User: The target is named Secreted protein.

Target sequence: MTLNVGQRVRLAADLRLAGQVTPAGEPPEETGAFAASLALAAGIEGTVERVDEHHRQQSHEVREYLRLKSLLDDFGHQMPSASRKQLEEQVGALEEQWVAYQRRMHRVTVRVRLDNGFVLDDAPEEAFASA

Starting nanobody, numbered sequentially: QVQLVESGGSLVQPGGSLRLSCAASGRISSDDNMGWFRQAPGKEREFVAAINWSDGSTNYADSAKGRFTLSRDNTKNTVYLQMNSLKPDDTAVYYCAAWVIRYIPGSLGLVAYWGQGTQVTVSS

Computed backbone of the complex, before any changes:
Amino acid sequence: MTLNVGQRVRLAADLRLAGQVTPAGEPPEETGAFAASLALAAGIEGTVERVDEHHRQQSHEVREYLRLKSLLDDFGHQMPSASRKQLEEQVGALEEQWVAYQRRMHRVTVRVRLDNGFVLDDAPEEAFASA
Amino acid sequence: QVQLVESGGSLVQPGGSLRLSCAASGRISSDDNMGWFRQAPGKEREFVAAINWSDGSTNYADSAKGRFTLSRDNTKNTVYLQMNSLKPDDTAVYYCAAWVIRYIPGSLGLVAYWGQGTQVTVSS
Repeated sequence: MTLNVGQRVRLAADLRLAGQVTPAGEPPEETGAFAASLALAAGIEGTVERVDEHHRQQSHEVREYLRLKSLLDDFGHQMPSASRKQLEEQVGALEEQWVAYQRRMHRVTVRVRLDNGFVLDDAPEEAFASA
Repeated sequence: QVQLVESGGSLVQPGGSLRLSCAASGRISSDDNMGWFRQAPGKEREFVAAINWSDGSTNYADSAKGRFTLSRDNTKNTVYLQMNSLKPDDTAVYYCAAWVIRYIPGSLGLVAYWGQGTQVTVSS
């Protein structure tokens, strides 16, 4: 589902504050983790205030995959069998990194101002349904 | 950085009233909530009241509705919690906070600045 600024939405599932809360900022001498409770109920309505796109930079492994894959695709048929097989193994060793990059290269998050006055930030679009 | 200073905590009798204040030093973002949490002995710190800094809308925990009123001074970065009809169950350290809520997978994260707390005791 694609969300737009100004769109009315509802929270798709109950959300609760996870575990311990660490204070924001940098306390001078101590991390003061403590337990706290706060919950947002499924169905609470709000308005999309901002839509953020995040673009993941290509890692060295992704760039190398693309380079080696191109060599294999363009020139693999001209290579000696052992060389082509070695290149295929190198490409295969990097494939997991390429697949992971494709899944995450564009990520959309939303900021939603809920009718109860809270702002929920960095949420995926799937955290919400149309109102 | 934002620093929050609470004041006004005291000993009061059941049925009494008390006004807490919290002054912020530094800039509060228009997108932040500001307000109060409280922590009773042996319990988790729980939400009490919030005001959204941009539009002034307020939200109260069920335990506070009808008895507590949160307000702000538009000329000072200060919020006030007026607590009426106090009960022994309201005994807690009250913490001022300025915060946003962030999504984390399946959950909520709280990104907050906290004050040191002010003790409210309701006892006869």

All structures and outcomes here are computed, with no binding measurements behind them.

What does p.Arg102Ala do to the nanobody?

Reply: Arg102, in the binder's CDR3 loop, forms a salt bridge with target Asp122. The variant ranks far lower than the starting design, which is kept. No reliable binding pose emerges, so the new contacts are unknown. Alanine removes both the charge and most of the side chain, and either loss could matter.

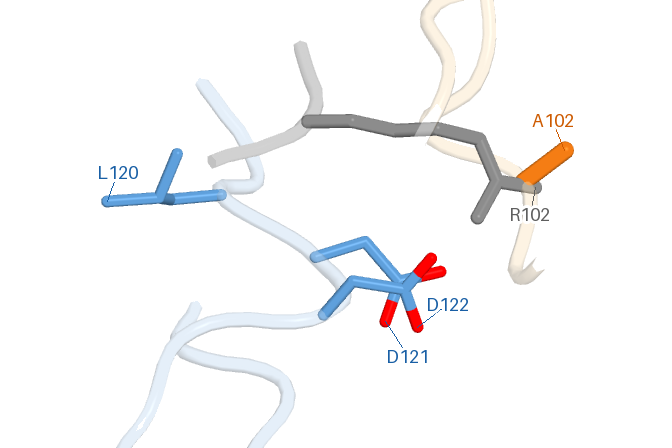
Binder p.Arg102Ala is overlaid on the earlier pose, with the old side chain gray, the new one orange, and target Leu120, Asp121 and Asp122 blue. In every panel, a dashed line is a polar contact in that particular model; only those that persist from model to model count as bonds in the text.

User: What about p.Tyr103Arg/p.Ala112Tyr?

Reply: Both sit in CDR3. Tyr103 rests against target Leu15, Ala123, Pro124 and Ala127 and shares a backbone hydrogen bond with Asp121, while binder Ala112 has one with target Ala24. The pair is computed to be unfavorable and is dropped. Its placement is uncertain. Arginine may suit the tyrosine's nonpolar surroundings poorly, but this variant cannot separate the two mutations.

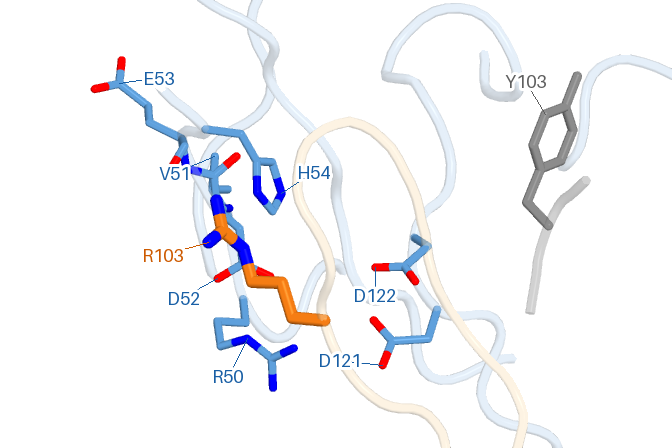
Binder p.Tyr103Arg is laid onto the earlier pose, with target Arg50 through His54, Asp121 and Asp122.

User: And p.Asp31Glu?

Reply: Asp31 in CDR1 lies against target Arg111 and forms a salt bridge with it. Glutamate is inferior by the score, so aspartate stays. The complex cannot be modelled with confidence. Since the charge is the same, the extra length may be what fits badly.

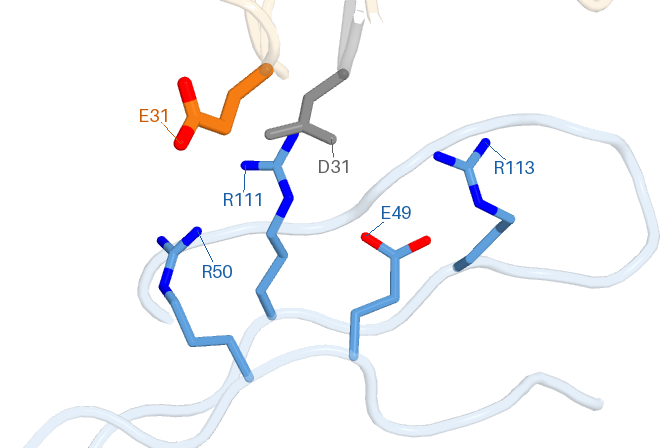
Binder p.Asp31Glu is shown with target Glu49, Arg50, Arg111 and Arg113.

User: How does p.Ile101Gly fare?

Reply: Ile101 in CDR3 touches target Leu38 and Phe118, and its backbone bonds to that of Asp121. Predicted binding is greatly reduced relative to the start, and no dependable pose is found. Glycine probably leaves that hydrophobic patch uncovered and makes the loop more flexible.

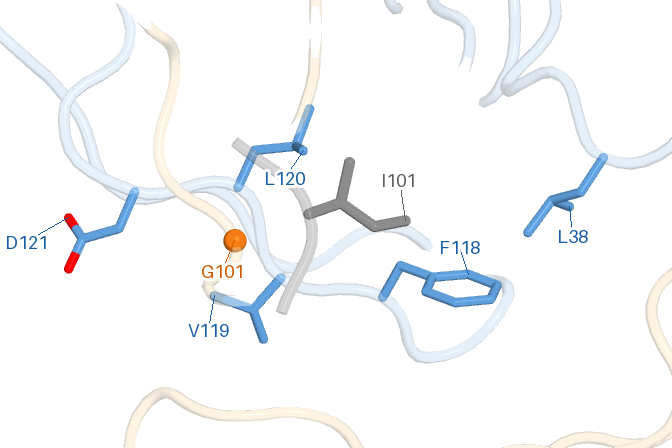
Binder p.Ile101Gly appears beside target Leu38 and Phe118 through Asp121.

User: What happens with p.Leu110Phe?

Reply: Leu110 in CDR3 contacts target Val21. The mutation is predicted to be harmful, leaving the starting design in place. Without a trustworthy pose, it is only a guess that the rigid ring fits less well than leucine.

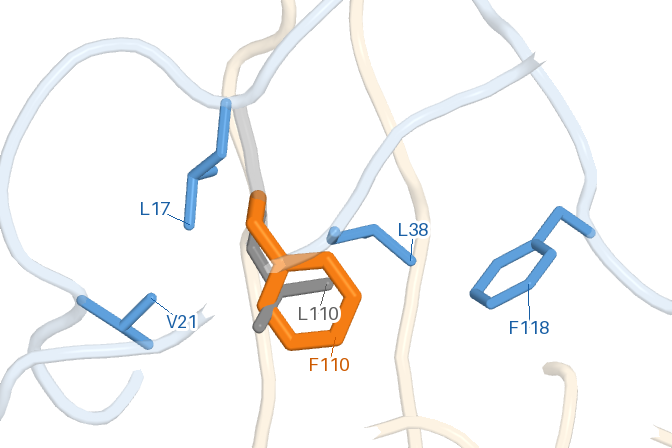
Binder p.Leu110Phe is drawn among target Leu17, Val21, Leu38 and Phe118.

User: And p.Ile101Leu?

Reply: This replaces the same isoleucine that meets target Leu38 and Phe118. The variant ranks higher and becomes the best design so far. Leucine keeps those contacts and the backbone bond to target Asp121, and also reaches Leu120. Taken with the glycine result, this suggests that the site needs hydrophobic bulk and prefers a branch farther from the backbone.

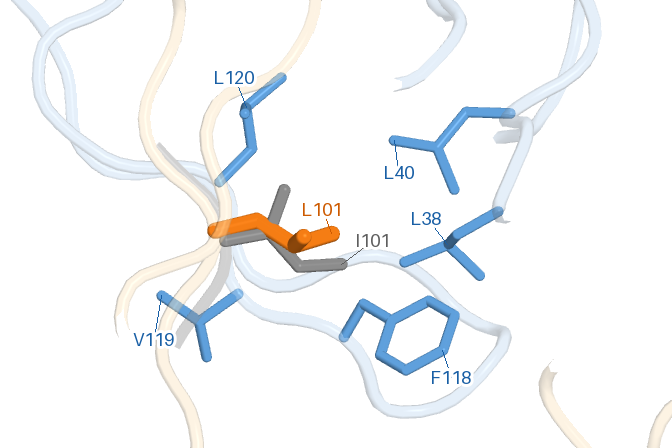
Binder p.Ile101Leu is shown with target Leu38, Leu40, Phe118, Val119 and Leu120.

User: What does p.Tyr103Arg do on its own?

Reply: The tyrosine covers the target patch of Leu15, Ala123, Pro124 and Ala127. Against the best design so far, this variant is far inferior by the score. It has no convincing pose, but arginine alone is now enough to cause a drop, probably because a flexible, charged side chain cannot replace a ring on a nonpolar surface.

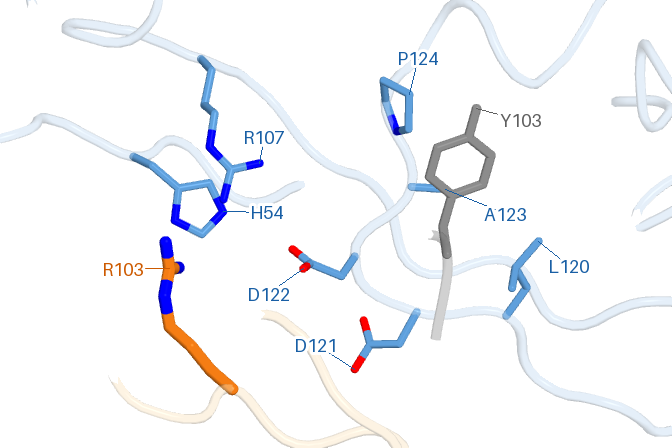
Binder p.Tyr103Arg is superimposed on the earlier pose, near target His54, Arg107 and Leu120 through Pro124.

User: And p.Arg102Ala, now that the binder carries Leu101?

Reply: In this design Arg102 only grazes target Leu120, Asp121 and Asp122. Alanine is again computed to be strongly unfavorable, and arginine stays. The variant cannot be placed reliably. Such light contacts do not explain the loss, so arginine may contribute through loop shape or overall charge more than through one salt bridge.

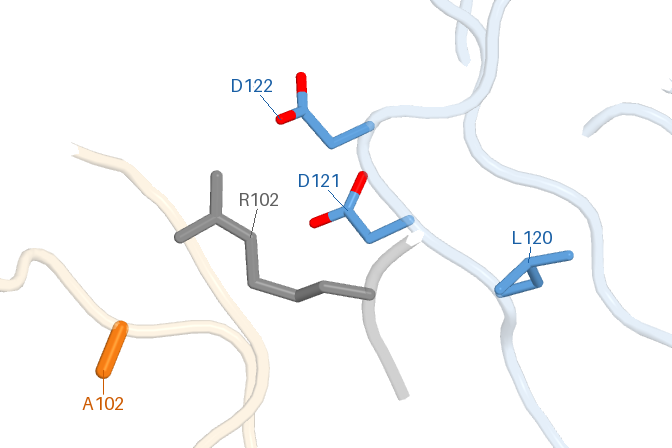
Binder p.Arg102Ala is overlaid on the earlier pose beside target Leu120, Asp121 and Asp122.

User: What about p.Ala112Ile?

Reply: Ala112 makes the backbone hydrogen bond to target Ala24. Isoleucine ranks lower and is not kept. It touches target Gln20, but that bond is gone. Binder framework residue Arg45 also loses its packing with target Phe34 and Ala36 and its backbone bond to Ser37. The bulkier residue seems to shift the binder enough to disturb other contacts.

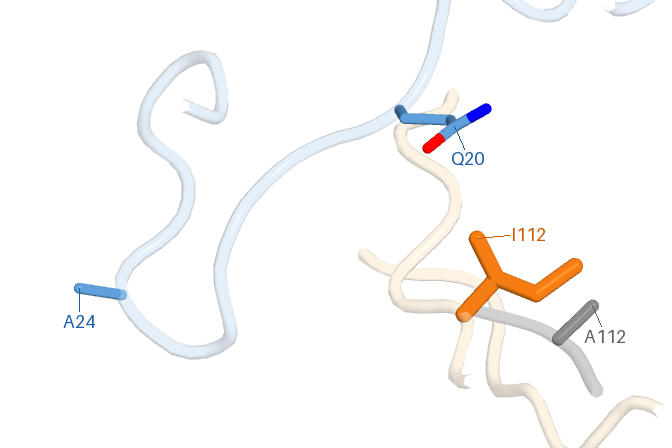
Binder p.Ala112Ile appears with target Gln20 and Ala24.

User: How does p.Tyr103Phe/p.Leu108Ala compare?

Reply: Tyr103 occupies the patch around target Pro124. Leu108, also in CDR3, nestles against target Leu15, Arg16, Leu17 and Leu40, with backbone bonds to Arg16 and Ala18. Predicted binding is sharply reduced, and the pair is discarded. No pose is well supported. Shrinking such a well-packed leucine is a plausible cause, although losing the tyrosine hydroxyl may also count.

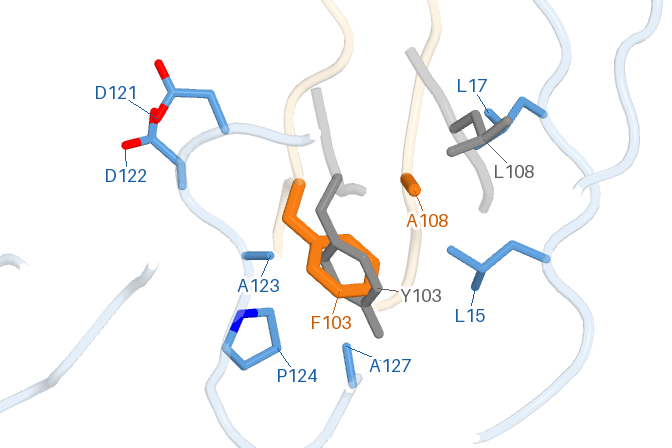
Binder p.Tyr103Phe/p.Leu108Ala is shown with target Leu15, Leu17, Asp121 through Pro124, and Ala127.

User: And p.Ser57Leu?

Reply: Ser57 in CDR2 just brushes target Gly117. Leucine is predicted to be helpful and joins Leu101 in the best design so far. It settles against that glycine, while binder Leu101 gains a backbone bond to target Val119. Glycine leaves its backbone exposed, and a larger nonpolar side chain may cover it better.

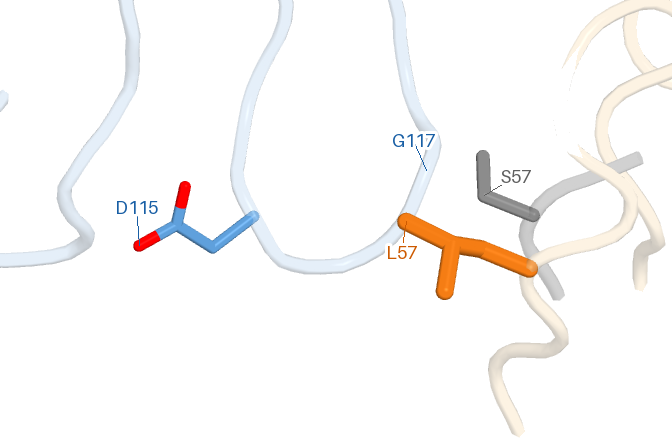
Binder p.Ser57Leu is drawn beside target Asp115 and Gly117.

User: What comes of p.Asp31Thr/p.Val100Ile?

Reply: Asp31 now forms salt bridges with target Arg111 and Arg113, but also lies near the like-charged Glu49. Val100 in CDR3 scarcely meets target Val119. The variant is superior by the score, and both mutations carry forward.

Neither new residue holds a steady target contact. Instead, binder Asp32 gains a salt bridge with target Arg111 and touches Val119. Binder Leu101 gives up contacts with target Leu40 and Leu120 and its bond to Val119, so these appear dispensable. Relieving repulsion while a neighboring acid takes over the salt bridge could explain the gain, but neither mutation can be credited alone.

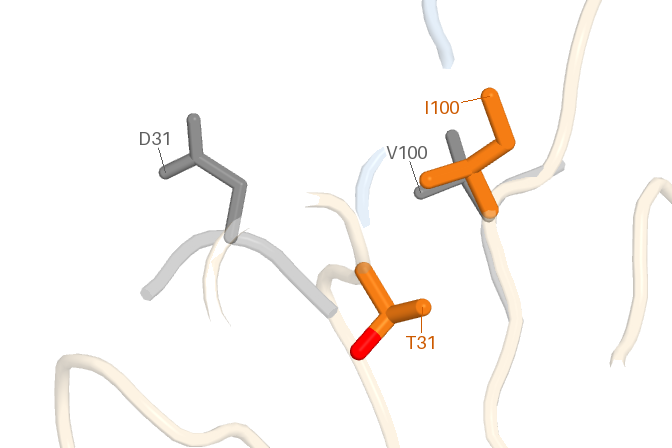
Binder p.Asp31Thr/p.Val100Ile is shown with the old binder laid onto the new pose and no target residue close enough to draw.

User: What about p.Val111Asn?

Reply: Val111 in CDR3 has only glancing contact with target Ala24. Predicted binding is essentially unchanged, and valine stays. Asparagine touches that alanine just as lightly, which may be why its polarity matters little.

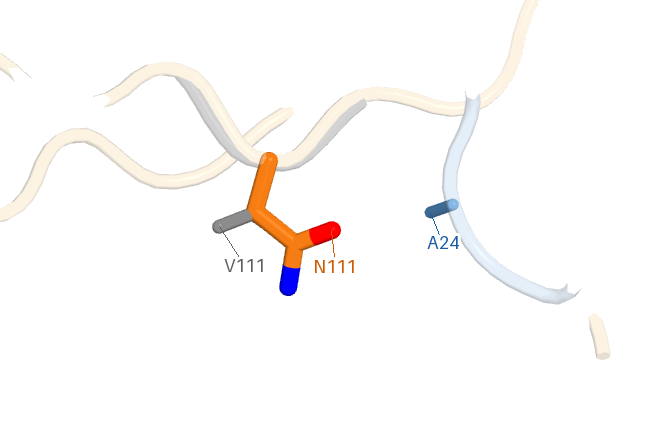
Binder p.Val111Asn appears next to target Ala24.

User: And p.Leu57Phe/p.Thr58Asp?

Reply: In CDR2, Leu57 lies on target Gly117 and Thr58 skims target Asn116. The pair ranks about level with the best design so far and is not adopted. Phenylalanine only brushes target Asp115, Asn116 and Gly117, aspartate remains marginal, and binder Ser54 loses a hydrogen bond to target Arg113. This edge may be tolerant, or the mutations may offset each other.

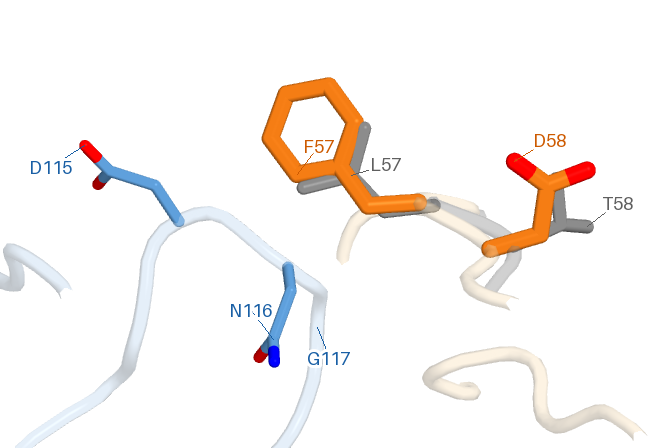
Binder p.Leu57Phe/p.Thr58Asp is shown with target Asp115, Asn116 and Gly117.

User: What does p.Gly109Arg do?

Reply: Gly109 in CDR3 hardly contacts target Leu17. The mutation is predicted to be harmless but offers no gain, so glycine remains. Arginine engages that leucine no more closely and probably points toward solvent.

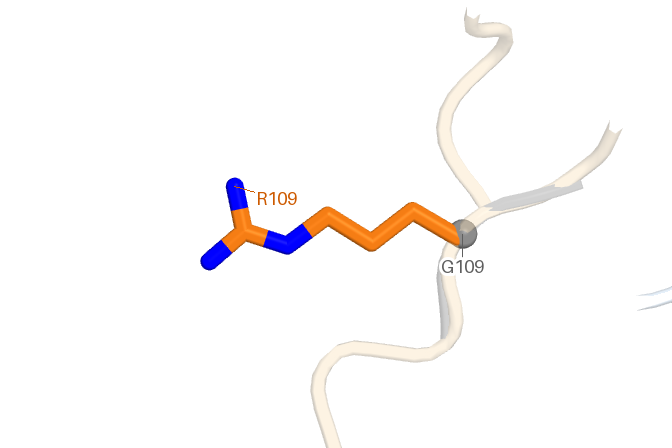
Binder p.Gly109Arg is shown with no target residue near enough to draw.

User: How about p.Asp32Tyr/p.Leu110Tyr?

Reply: Asp32 in CDR1 pairs with target Arg111 and touches Val119, while binder Leu110 sits against target Leu17 and Val21. This combination is computed to be highly unfavorable and is set aside.

Tyr32 has no stable target contact, whereas Tyr110 keeps the leucine's partners and adds target Phe34. Other contacts shift: binder Leu101 regains target Leu120, for example, but binder Glu44 and Asn52 stop packing against target Ala35 and Gly117, respectively. The lost salt bridge is a likely cause, though the earlier phenylalanine result suggests that a ring at binder position 110 could also hurt.

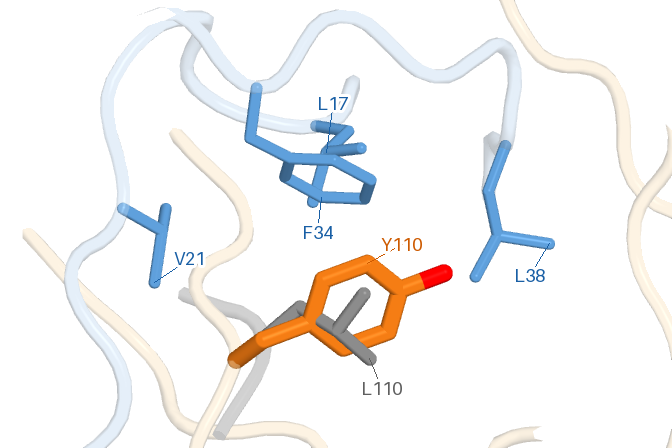
Binder p.Leu110Tyr is drawn among target Leu17, Val21, Phe34 and Leu38.

User: And p.Asn33Val?

Reply: Asn33 in CDR1 hydrogen-bonds to the backbone of target Gly117 and leans on Phe118. The variant ranks far lower, so asparagine stays. Valine still meets the phenylalanine, but its side chain cannot make the bond. Binder framework residues Phe37, Glu44 and Arg45 also lose packing with target Leu38, Ala35 and Ala36, respectively, suggesting that the bond helps orient the whole nanobody.

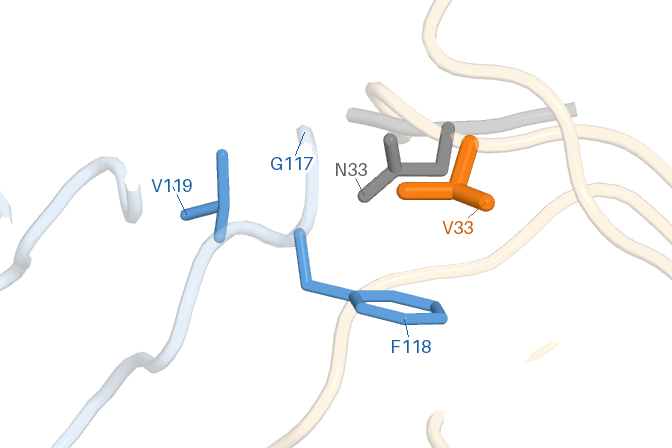
Binder p.Asn33Val appears with target Gly117, Phe118 and Val119.

User: Which design is best overall?

Reply: It carries p.Asp31Thr/p.Ser57Leu/p.Val100Ile/p.Ile101Leu, ranks far higher than the start, and has a confidently predicted interface.

Its sequence is: QVQLVESGGSLVQPGGSLRLSCAASGRISSTDNMGWFRQAPGKEREFVAAINWSDGLTNYADSAKGRFTLSRDNTKNTVYLQMNSLKPDDTAVYYCAAWILRYIPGSLGLVAYWGQGTQVTVSS

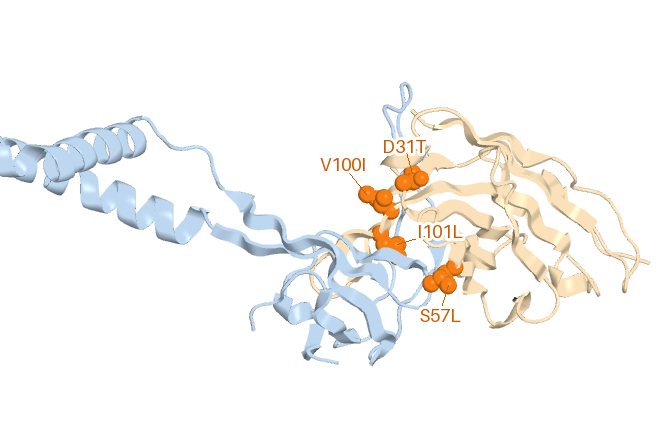
The whole final complex shows the target in pale blue and the binder in pale orange, with side chains that differ from the start as orange spheres.

User: What does this target want from a binder?

Reply: The predictions favor a CDR3 that covers the target's nonpolar patches: Leu101 on target Leu38 and Phe118, Tyr103 around target Pro124, Leu108 along target Leu15 to Leu17, and Leu110 at target Val21. They also favor Arg102, despite its sparse contacts, and a small Ala112 bonded to the target backbone.

Outside that loop, they favor an acid at binder position 32 facing target Arg111, a hydrogen-bonding Asn33 and a nonpolar Leu57 at target Gly117, and Thr31 together with Ile100. Framework Arg45, Phe47 and Trp114 also carry the modelled interface, though no variant tests them.

Binder positions 109 and 111 appear tolerant. The changes to avoid in the binder are stripping the side chain at 101 or 102, arginine at 103, glutamate at 31, valine at 33, and added bulk at 110 or 112. Shrinking Leu108 or replacing Asp32 also looks risky, although that evidence comes only from paired mutations.